# Design review: a minibinder against a MarR family regulator

The target is a MarR family transcriptional regulator from Gammaproteobacteria.

Target sequence: MDSVQKSVMEWANELPELNTLPMSVLHRLQRLARRIELKMEAFYQQAGLTAGEFEVLMTLRGVGHPYCLNPSDLQVRLLLSSGAMTNRLTRLERKGLVERNLSRYDRRNVEVTLTEAGRQRIELWLPEYCDLQSSLLAKFSEVEQETLSTQLQEWLSHHEQLWCIPDLLNSRQR

Starting binder sequence: MTEDEKLILFDQFKDFFKKKAEKMFEELKEEKGNISKKDMDKYVDEAEDLYEDLLDKFFDFVKSGKSVEDFEEYIR

Predicted complex (target, then binder):
């Protein structure tokens, strides 16, 4: 019996006509998200980076050589305000992990590029990051993970079509 | 400290951040009346700095060995 089951049973007894299935799903999702977030924040602290800084490095590394994006592309990919993006890029640049330069081919475009130090930093921590993700999902087989991923994708896509939630109001999910 | 205790304190940190960020936004609205995009960007930057500072304090507290009951006063 998990931490949600008692409450779900209490509501079913108190109001027998209440449909408690949505409650059981949403409360469990919320509790899982809290625990996962704590684990991820502990990892980022070990890496000497904030969650936001780590995500920028991951995103740049992930697009492939030359590991370069403009700030607006980063904002869209990371769902960040322009102020949040500027702060993160400034912090990362001070750490020597990214650099900002004008595009050689379009002088109005700023490009953000992963430095060699930045590439080494993200590649240093990538195995432990992947191990953490695997450990958080270790309860599930690979097939079960694929099923869960598909269901969550469908649910998220539906939400993104119907609901608009400002990033600032969702800051605890960062 | 237990994992459940860490989670409870993590939530308290997030609640404290939310309340303080909301207060900062209300003070901005009182000062400016109409909030420009530049004002909003600056507020977001300051709120992120606050979040990072409070998160560091949370992890420092977790490492300190202090009693769970001391966290609320510590984070203020």
């Amino acid at each position: 019996m998990d931490s949600v089951q008692k409450s779900v049973m209490e509501w079913a007894n108190e109001l027998p006509e209440l449909n408690t299935l949505p409650m059981s799903v949403l409360h469990r999702l919320q509790r899982l998200a809290r625990r996962i977030e704590l684990k991820m924040e502990a990892f980022y602290q070990q890496a000497g980076l904030t969650a936001g800084e780590f995500e920028v490095l991951m995103t740049l590394r992930g697009v492939g050589h030359p590991y370069c994006l403009n700030p607006s592309d980063l904002q869209v990919r990371l769902l960040l305000s322009s102020g949040a993006m500027t702060n993160r890029l400034t912090r990362l640049e001070r750490k020597g992990l990214v650099e900002r330069n004008l595009s050689r081919y379009d002088r109005r475009n700023v490009e953000v590029t992963l430095t060699e130090a930045g590439r080494q930093r993200i590649e240093l921590w990538l195995p432990e990051y992947c191990d953490l993700q695997s450990s958080l999902l270790a309860k599930f087989s690979e097939v079960e993970q694929e099923t869960l991923s598909t269901q969550l994708q469908e649910w998220l896509s539906h939400h993104e079509q119907l609901w608009c939630i400002p990033d600032l109001l969702n800051s605890r999910q960062r | 400290m237990t994992e459940d205790e860490k989670l409870i304190l993590f939530d308290q940190f997030k609640d404290f951040f939310k309340k303080k960020a909301e207060k900062m936004f209300e003070e901005l609205k009182e000062e400016k009346g109409n909030i420009s995009k530049k004002d909003m960007d600056k507020y977001v930057d300051e709120a992120e700095d606050l979040y990072e500072d409070l998160l560091d304090k949370f992890f420092d507290f977790v490492k300190s060995g202090k009693s769970v009951e001391d966290f609320e006063e510590y984070i203020r």

All structures here are modeled, so every effect on binding is a prediction, not a measurement.

## Trial 1: L7P/D45N

When L7P/D45N is introduced, the complex is predicted to be far weaker than with the parent, the best design so far. In the parent, L7 on helix 1 rests against target R34, R35 and L38, and D45 on helix 2 hydrogen-bonds to target N87. The variant cannot be placed reliably. Proline probably distorts the helix and removes leucine's packing, though the two changes are not separated.

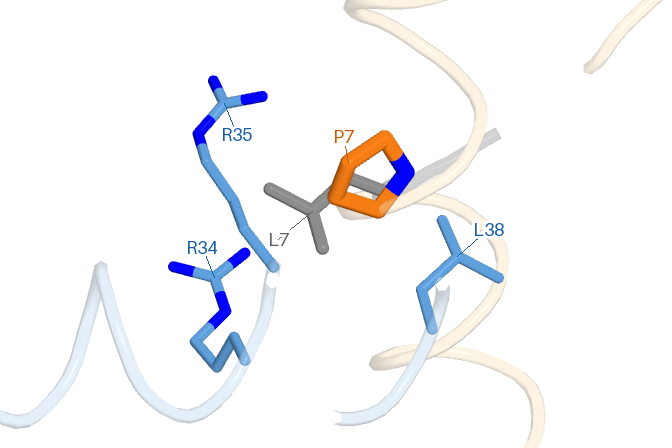
L7P overlaid on the parent's pose, with the old side chain gray, the new one orange, and target R34, R35 and L38 blue. Each close-up shows one of several predicted models, with close polar atoms joined by dashes; the text counts only contacts that most of the models share.

## Trial 2: E3P/F59G

Carrying E3P/F59G, the binder is severely impaired in predicted binding. The parent's E3 forms a salt bridge with target K39, and its F59 covers target L38, E41, A42 and Q45. No dependable pose emerges for the variant. Losing both a charge pair and a broad nonpolar surface is a plausible cause, and both new residues tend to destabilize helices.

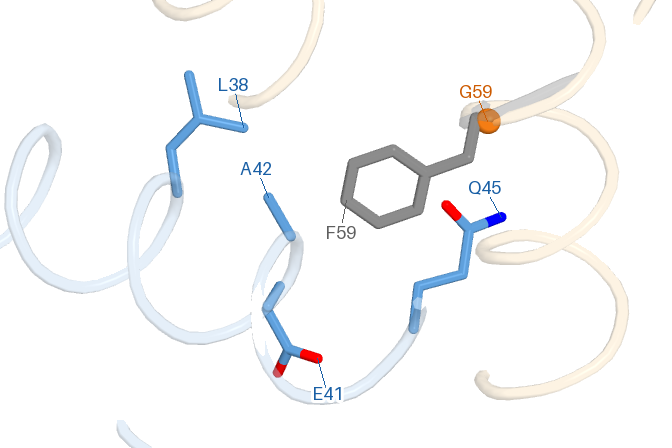
F59G overlaid on the parent's pose, beside target L38, E41, A42 and Q45.

## Trial 3: F10Q/F58T

The affinity prediction for F10Q/F58T is a decline from the parent. Both binder rings originally meet target L38, and F10 also lies against target E37 and E41. The new contacts are uncertain, but smaller, polar side chains would be expected to bury that leucine less well.

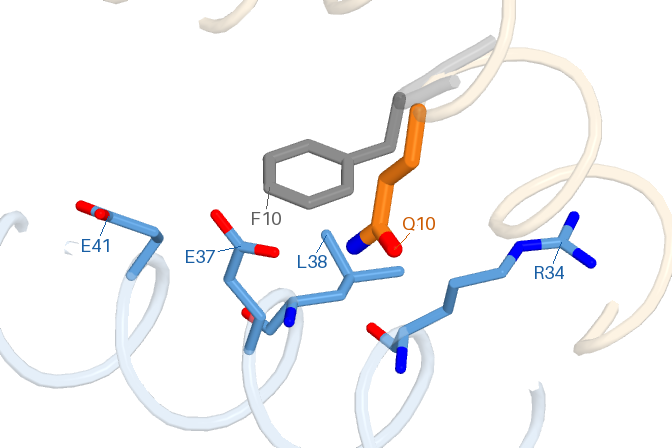
F10Q overlaid on the parent's pose, near target R34, E37, L38 and E41.

## Trial 4: D11Q/D41Q

With D11Q/D41Q, the binder is expected to bind less avidly. In the parent, D11 pairs with target R34, while D41 hydrogen-bonds to target S82 and sits against G83. The variant has no trustworthy pose. Glutamine can still form hydrogen bonds, but it lacks the charge for a salt bridge and may be too long for the second site.

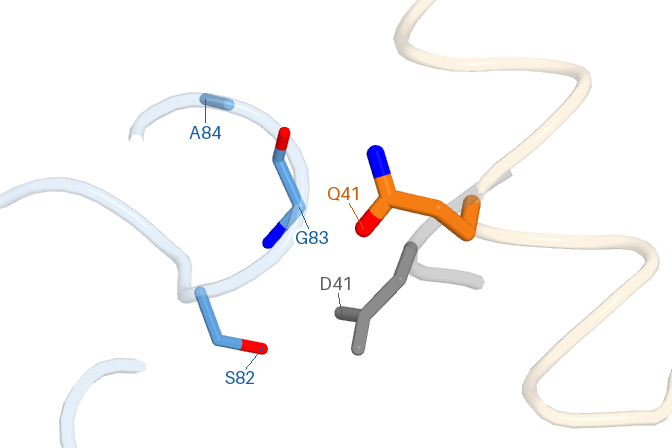
D41Q with target S82, G83 and A84.

## Trial 5: K14W/E48Q

Should the binder carry K14W/E48Q, its predicted affinity falls. The parent has salt bridges from K14 to target E37 and from E48 to target R88, with E48 also touching target A84. The variant's placement is unresolved, but neither neutral replacement can keep its charge pair, which may account for the decline.

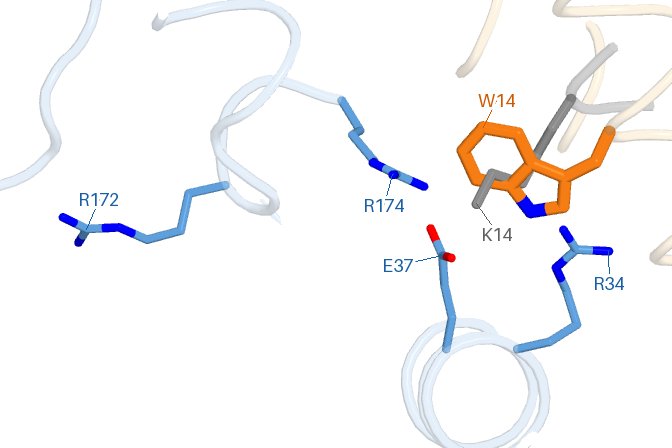
K14W with target R34, E37, R172 and R174.

## Trial 6: F10D/D45A

Swap in F10D/D45A and the design ends up a far weaker binder in the prediction. Alanine cannot make the side-chain hydrogen bond from binder D45 to target N87. Aspartate replaces the binder ring that covers target E37, L38 and E41, where it would probably repel the glutamates. No reliable pose confirms this, and neither change is tested alone.

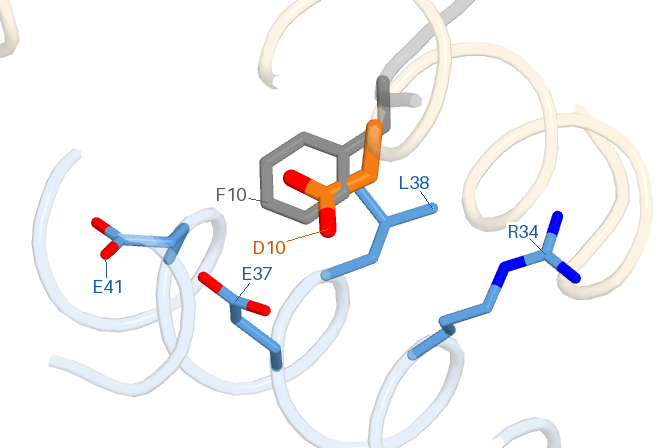
F10D overlaid on the parent's pose, near target R34, E37, L38 and E41.

## Trial 7: F59H/K63Y

When F59H/K63Y is introduced, the modeled complex is weaker. The parent's F59 spans target L38, E41, A42 and Q45, whereas its K63 only grazes Q45. The variant's pose is uncertain. Histidine, smaller and more polar, may be a poor substitute on that patch, although the tyrosine could also contribute. The starting design remains the parent.

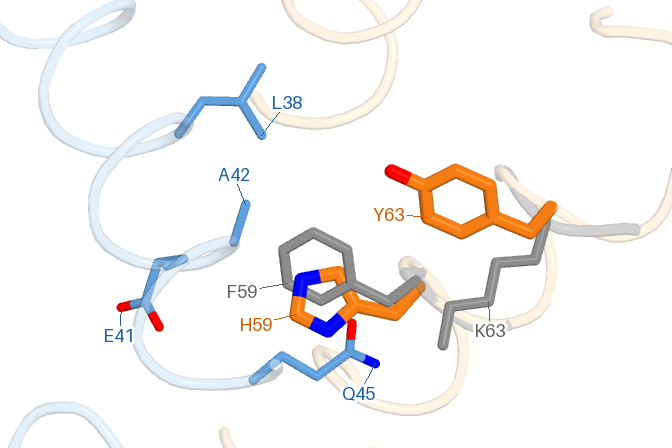
F59H/K63Y overlaid on the parent's pose, beside target L38, E41, A42 and Q45.

## Trial 8: V44D/E52D

Carrying V44D/E52D, the binder is improved in predicted binding. Binder V44 hardly reaches target S81 and A84, but D44 hydrogen-bonds to S81 and lies against both S81 and G83. Binder D52 keeps the glutamate's contact with target T50 and its salt bridge to R91, while binder E48 gains contact with target N87. The new polar anchor at position 44 seems the likelier source of the gain, though it is not isolated. Both changes are carried forward.

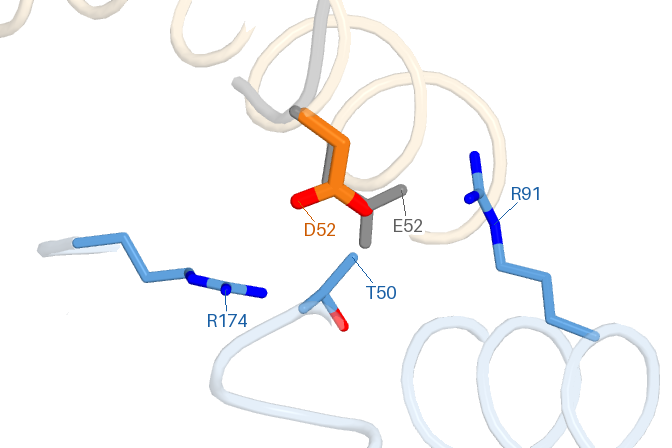
E52D with target T50, R91 and R174.

## Trial 9: D45A/L55V

The affinity prediction for D45A/L55V is an improvement over the parent. Binder A45 gives up aspartate's hydrogen bonding to target N87 and simply rests against it, and binder V55 touches target E41 as leucine does. New hydrogen bonds appear elsewhere: binder E48 to target N87 in place of a packing contact, binder D41 to the backbone of target G83, and binder Y51 to target E41.

The smaller side chains may let their neighbors settle into better positions. Since D45A is tolerated here, F10D looks the more likely problem in trial 6. This variant becomes the parent.

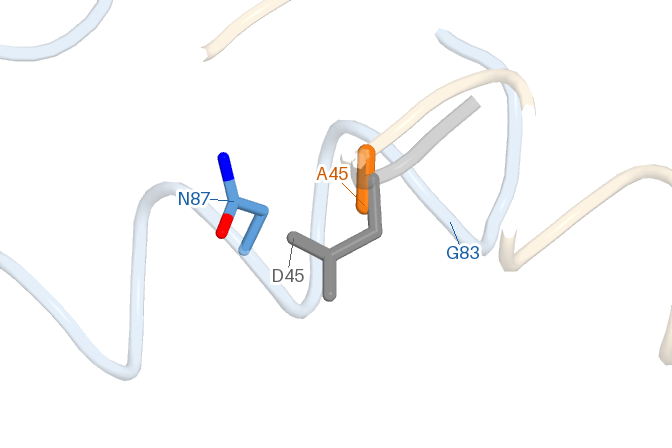
D45A with target G83 and N87.

## Trial 10: D49R/F59L

With D49R/F59L, the binder is expected to bind much less avidly. Binder R49 still hydrogen-bonds to target N87, but the salt bridge to target R91 is gone. Binder L59 meets target E41, A42 and Q45, as the phenylalanine does. Binder D60 and K63 gain hydrogen bonds to target Q45, while binder D41 loses its bond to target G83. Reversing a charge near an arginine is a plausible cause, and leucine's smaller surface may add to it.

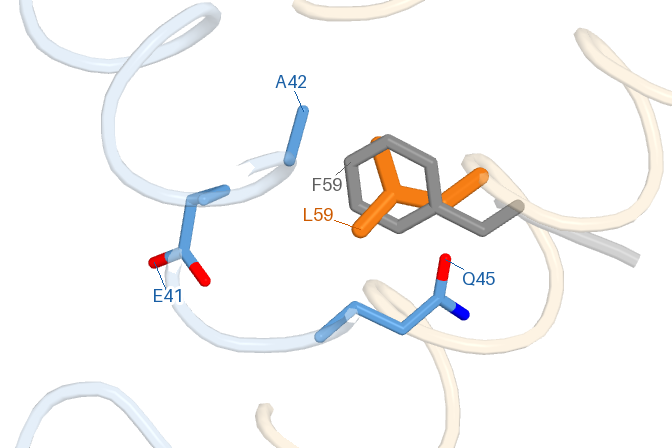
F59L with target E41, A42 and Q45.

## Trial 11: D52E/V55L

Should the binder carry D52E/V55L, its predicted affinity holds roughly steady. The restored starting residues still touch target T50 and E41, respectively. However, binder E52 lacks the salt bridge to target R91, binder E48 loses packing against target A84 and R88, and binder Y51 loses its bond to target E41. Those contacts appear dispensable here, and V44D/D45A together seem enough to preserve the earlier gains. The parent is kept.

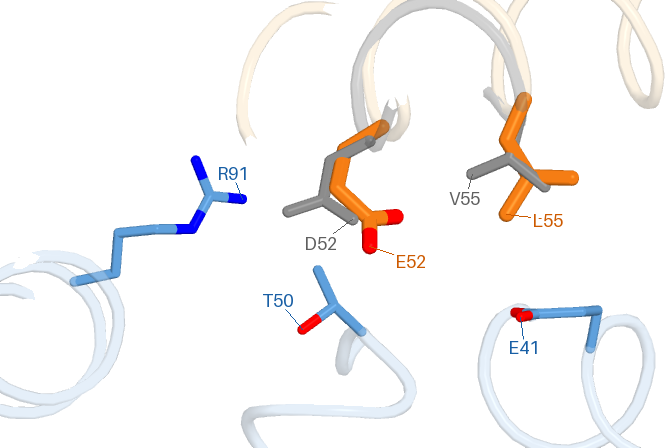
D52E/V55L with target E41, T50 and R91.

## Trial 12: D44L/E48A

Swap in D44L/E48A and predicted binding ends up far weaker. In the parent, D44 hydrogen-bonds to target S81, while E48 touches target A84, hydrogen-bonds to N87 and forms a salt bridge with R88. The variant finds no convincing pose. Neither nonpolar side chain can make those polar links, which probably loosens helix 2 from this part of the target.

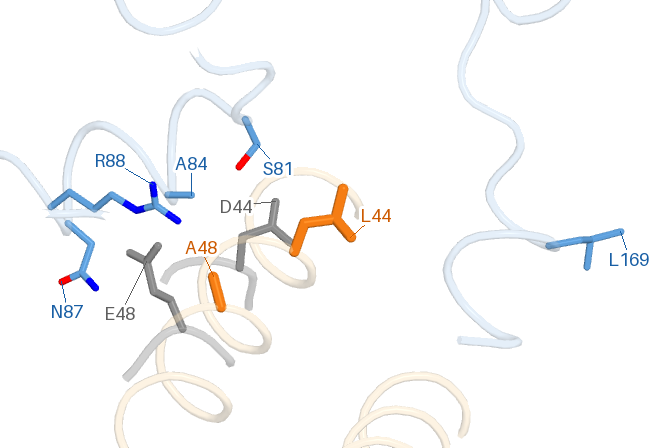
D44L/E48A with target S81, A84, N87 and R88.

## Trial 13: A45N/D52E

When A45N/D52E is introduced, the modeled complex is much weaker. Binder N45 keeps alanine's contact with target N87 and adds a hydrogen bond, and binder E52 retains both the contact with target T50 and the salt bridge to R91. The contacts do not explain the loss. D52E is tolerated alongside V55L in trial 11, which casts suspicion on asparagine or on this particular combination.

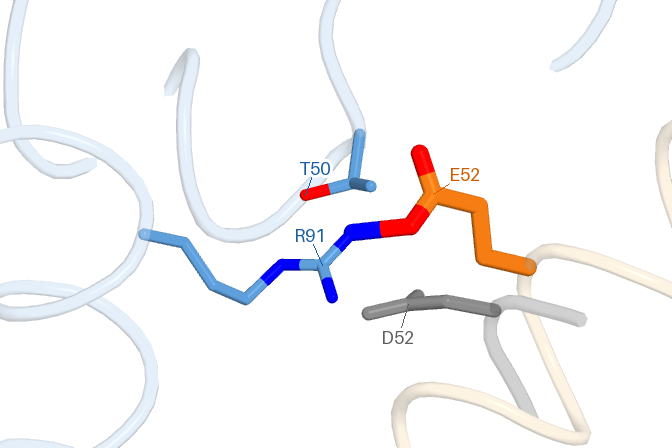
D52E with target T50 and R91.

## Trial 14: V55T/D56H

Carrying V55T/D56H, the binder is impaired in predicted binding. Where binder V55 sits against target E41, threonine only skims E41 and Q45, and binder Y51 loses its hydrogen bond to E41. Binder H56 meets target Q45 more fully than aspartate does. Looser packing at position 55 may outweigh that added contact, or histidine may itself be unfavorable.

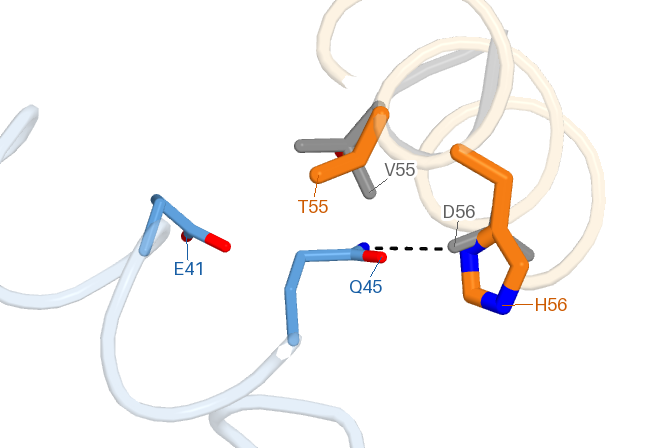
V55T/D56H with target E41 and Q45.

## Trial 15: F10R/D41A

The affinity prediction for F10R/D41A is a steep decline from the parent. Binder F10 originally covers target E37, L38 and E41, and binder D41 hydrogen-bonds to target S82 and G83. The variant adopts a different pose, in which neither new residue holds a consistent contact. Removing an anchor from each helix probably undermines the original arrangement.

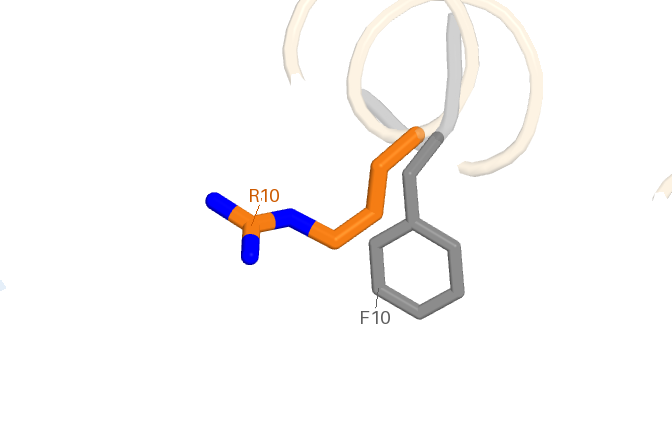
F10R with the parent overlaid on the new pose and no target residue near enough to draw.

## Trial 16: F17H/V55D

With F17H/V55D, the binder is expected to bind less avidly. Binder F17 leans on target R174, whereas H17 has no lasting partner. Binder D55 replaces valine's packing with a negative charge close to target E41, and binder Y51 loses its bond to that glutamate. Repulsion and the lost ring contact may both contribute, despite added packing between binder D52 and target R91.

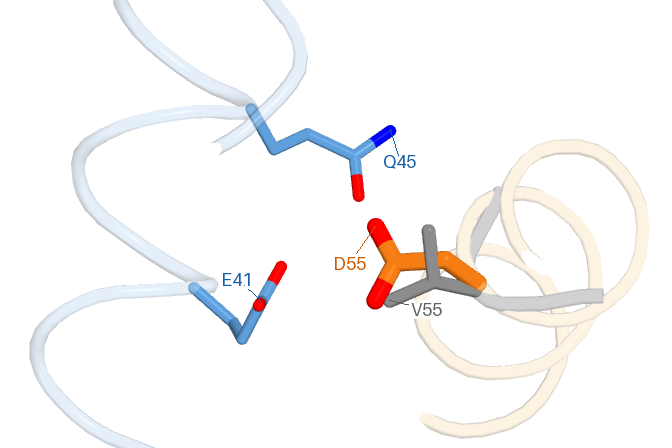
V55D with target E41 and Q45.

## Trial 17: F10K/F17G

Should the binder carry F10K/F17G, its predicted affinity falls sharply. Binder K10 exchanges the ring's packing against target E37, L38 and E41 for salt bridges to the glutamates. Binder G17 loses the contact with target R174, and the bond from binder Y51 to target E41 disappears. Complementary charge may not make up for buried nonpolar surface, although glycine could also weaken helix 1.

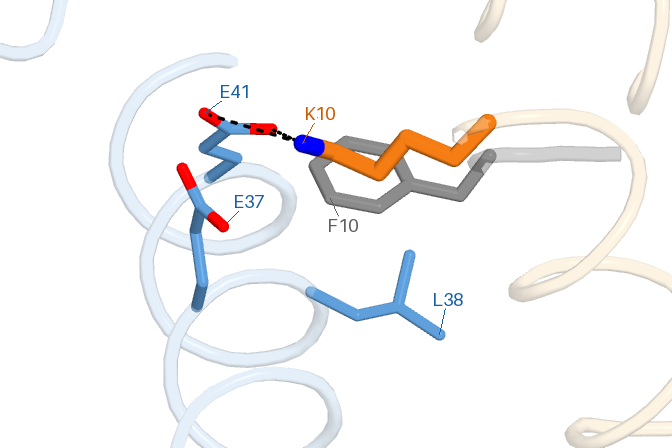
F10K with target E37, L38 and E41.

## Trial 18: K6E/D56A

Swap in K6E/D56A and the design ends up a stronger binder in the prediction. Binder K6 scarcely reaches target L38, while E6 lies against it. Binder A56, like the aspartate, only brushes target Q45. The added packing may help, as may a more negative helix 1 near target R35 and K39, or alanine's preference for helices. The effects are not separated, and both changes are carried forward.

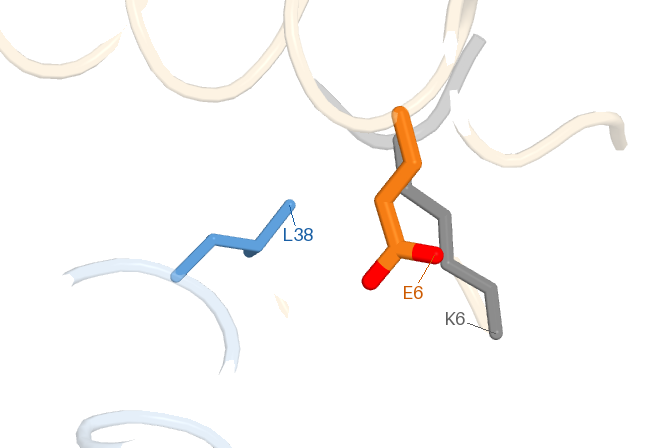
K6E with target L38.

## The final design: K6E/V44D/D45A/E52D/L55V/D56A

The best design combines the changes from trials 8, 9 and 18. It is predicted to bind far better than the starting design, and its interface is modeled with confidence.

Final binder sequence: MTEDEELILFDQFKDFFKKKAEKMFEELKEEKGNISKKDMDKYDAEAEDLYDDLVAKFFDFVKSGKSVEDFEEYIR

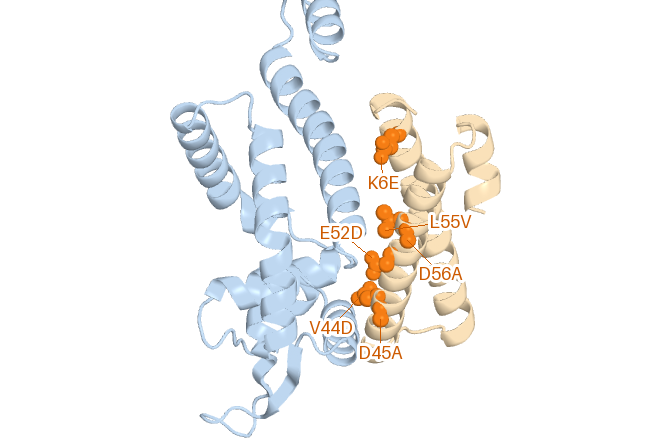
The final complex, with the target pale blue, the binder pale orange, and side chains that differ from the start as orange spheres.

## What the target wants from a binder

The predictions favor a nonpolar center, with binder L7, F10, F58 and F59 gathered around target L38. Every variant that alters one of them fares worse, although none does so through a single change. Around this center, they favor matched charges: binder E3, D4, D11 and K14 opposite target K39, R35, R34 and E37, respectively, with binder E6 adding contact at L38.

On helix 2, the favored pattern is short acidic side chains at binder positions 41 and 44 to hydrogen-bond with target S81 through G83, and acids at 48 and 49 to engage target N87, R88 and R91. Alanine suits binder positions 45 and 56. At 52 and 55, aspartate with valine performs about as well as glutamate with leucine.

The predictions argue against proline or glycine in the helices, polar or charged replacements for the central rings, and stripping the acids from positions 41, 44, 48 and 49. Asparagine at 45 and polar residues at 55 also appear only in variants predicted to be weaker. An added hydrogen bond or salt bridge does not by itself signal better predicted binding.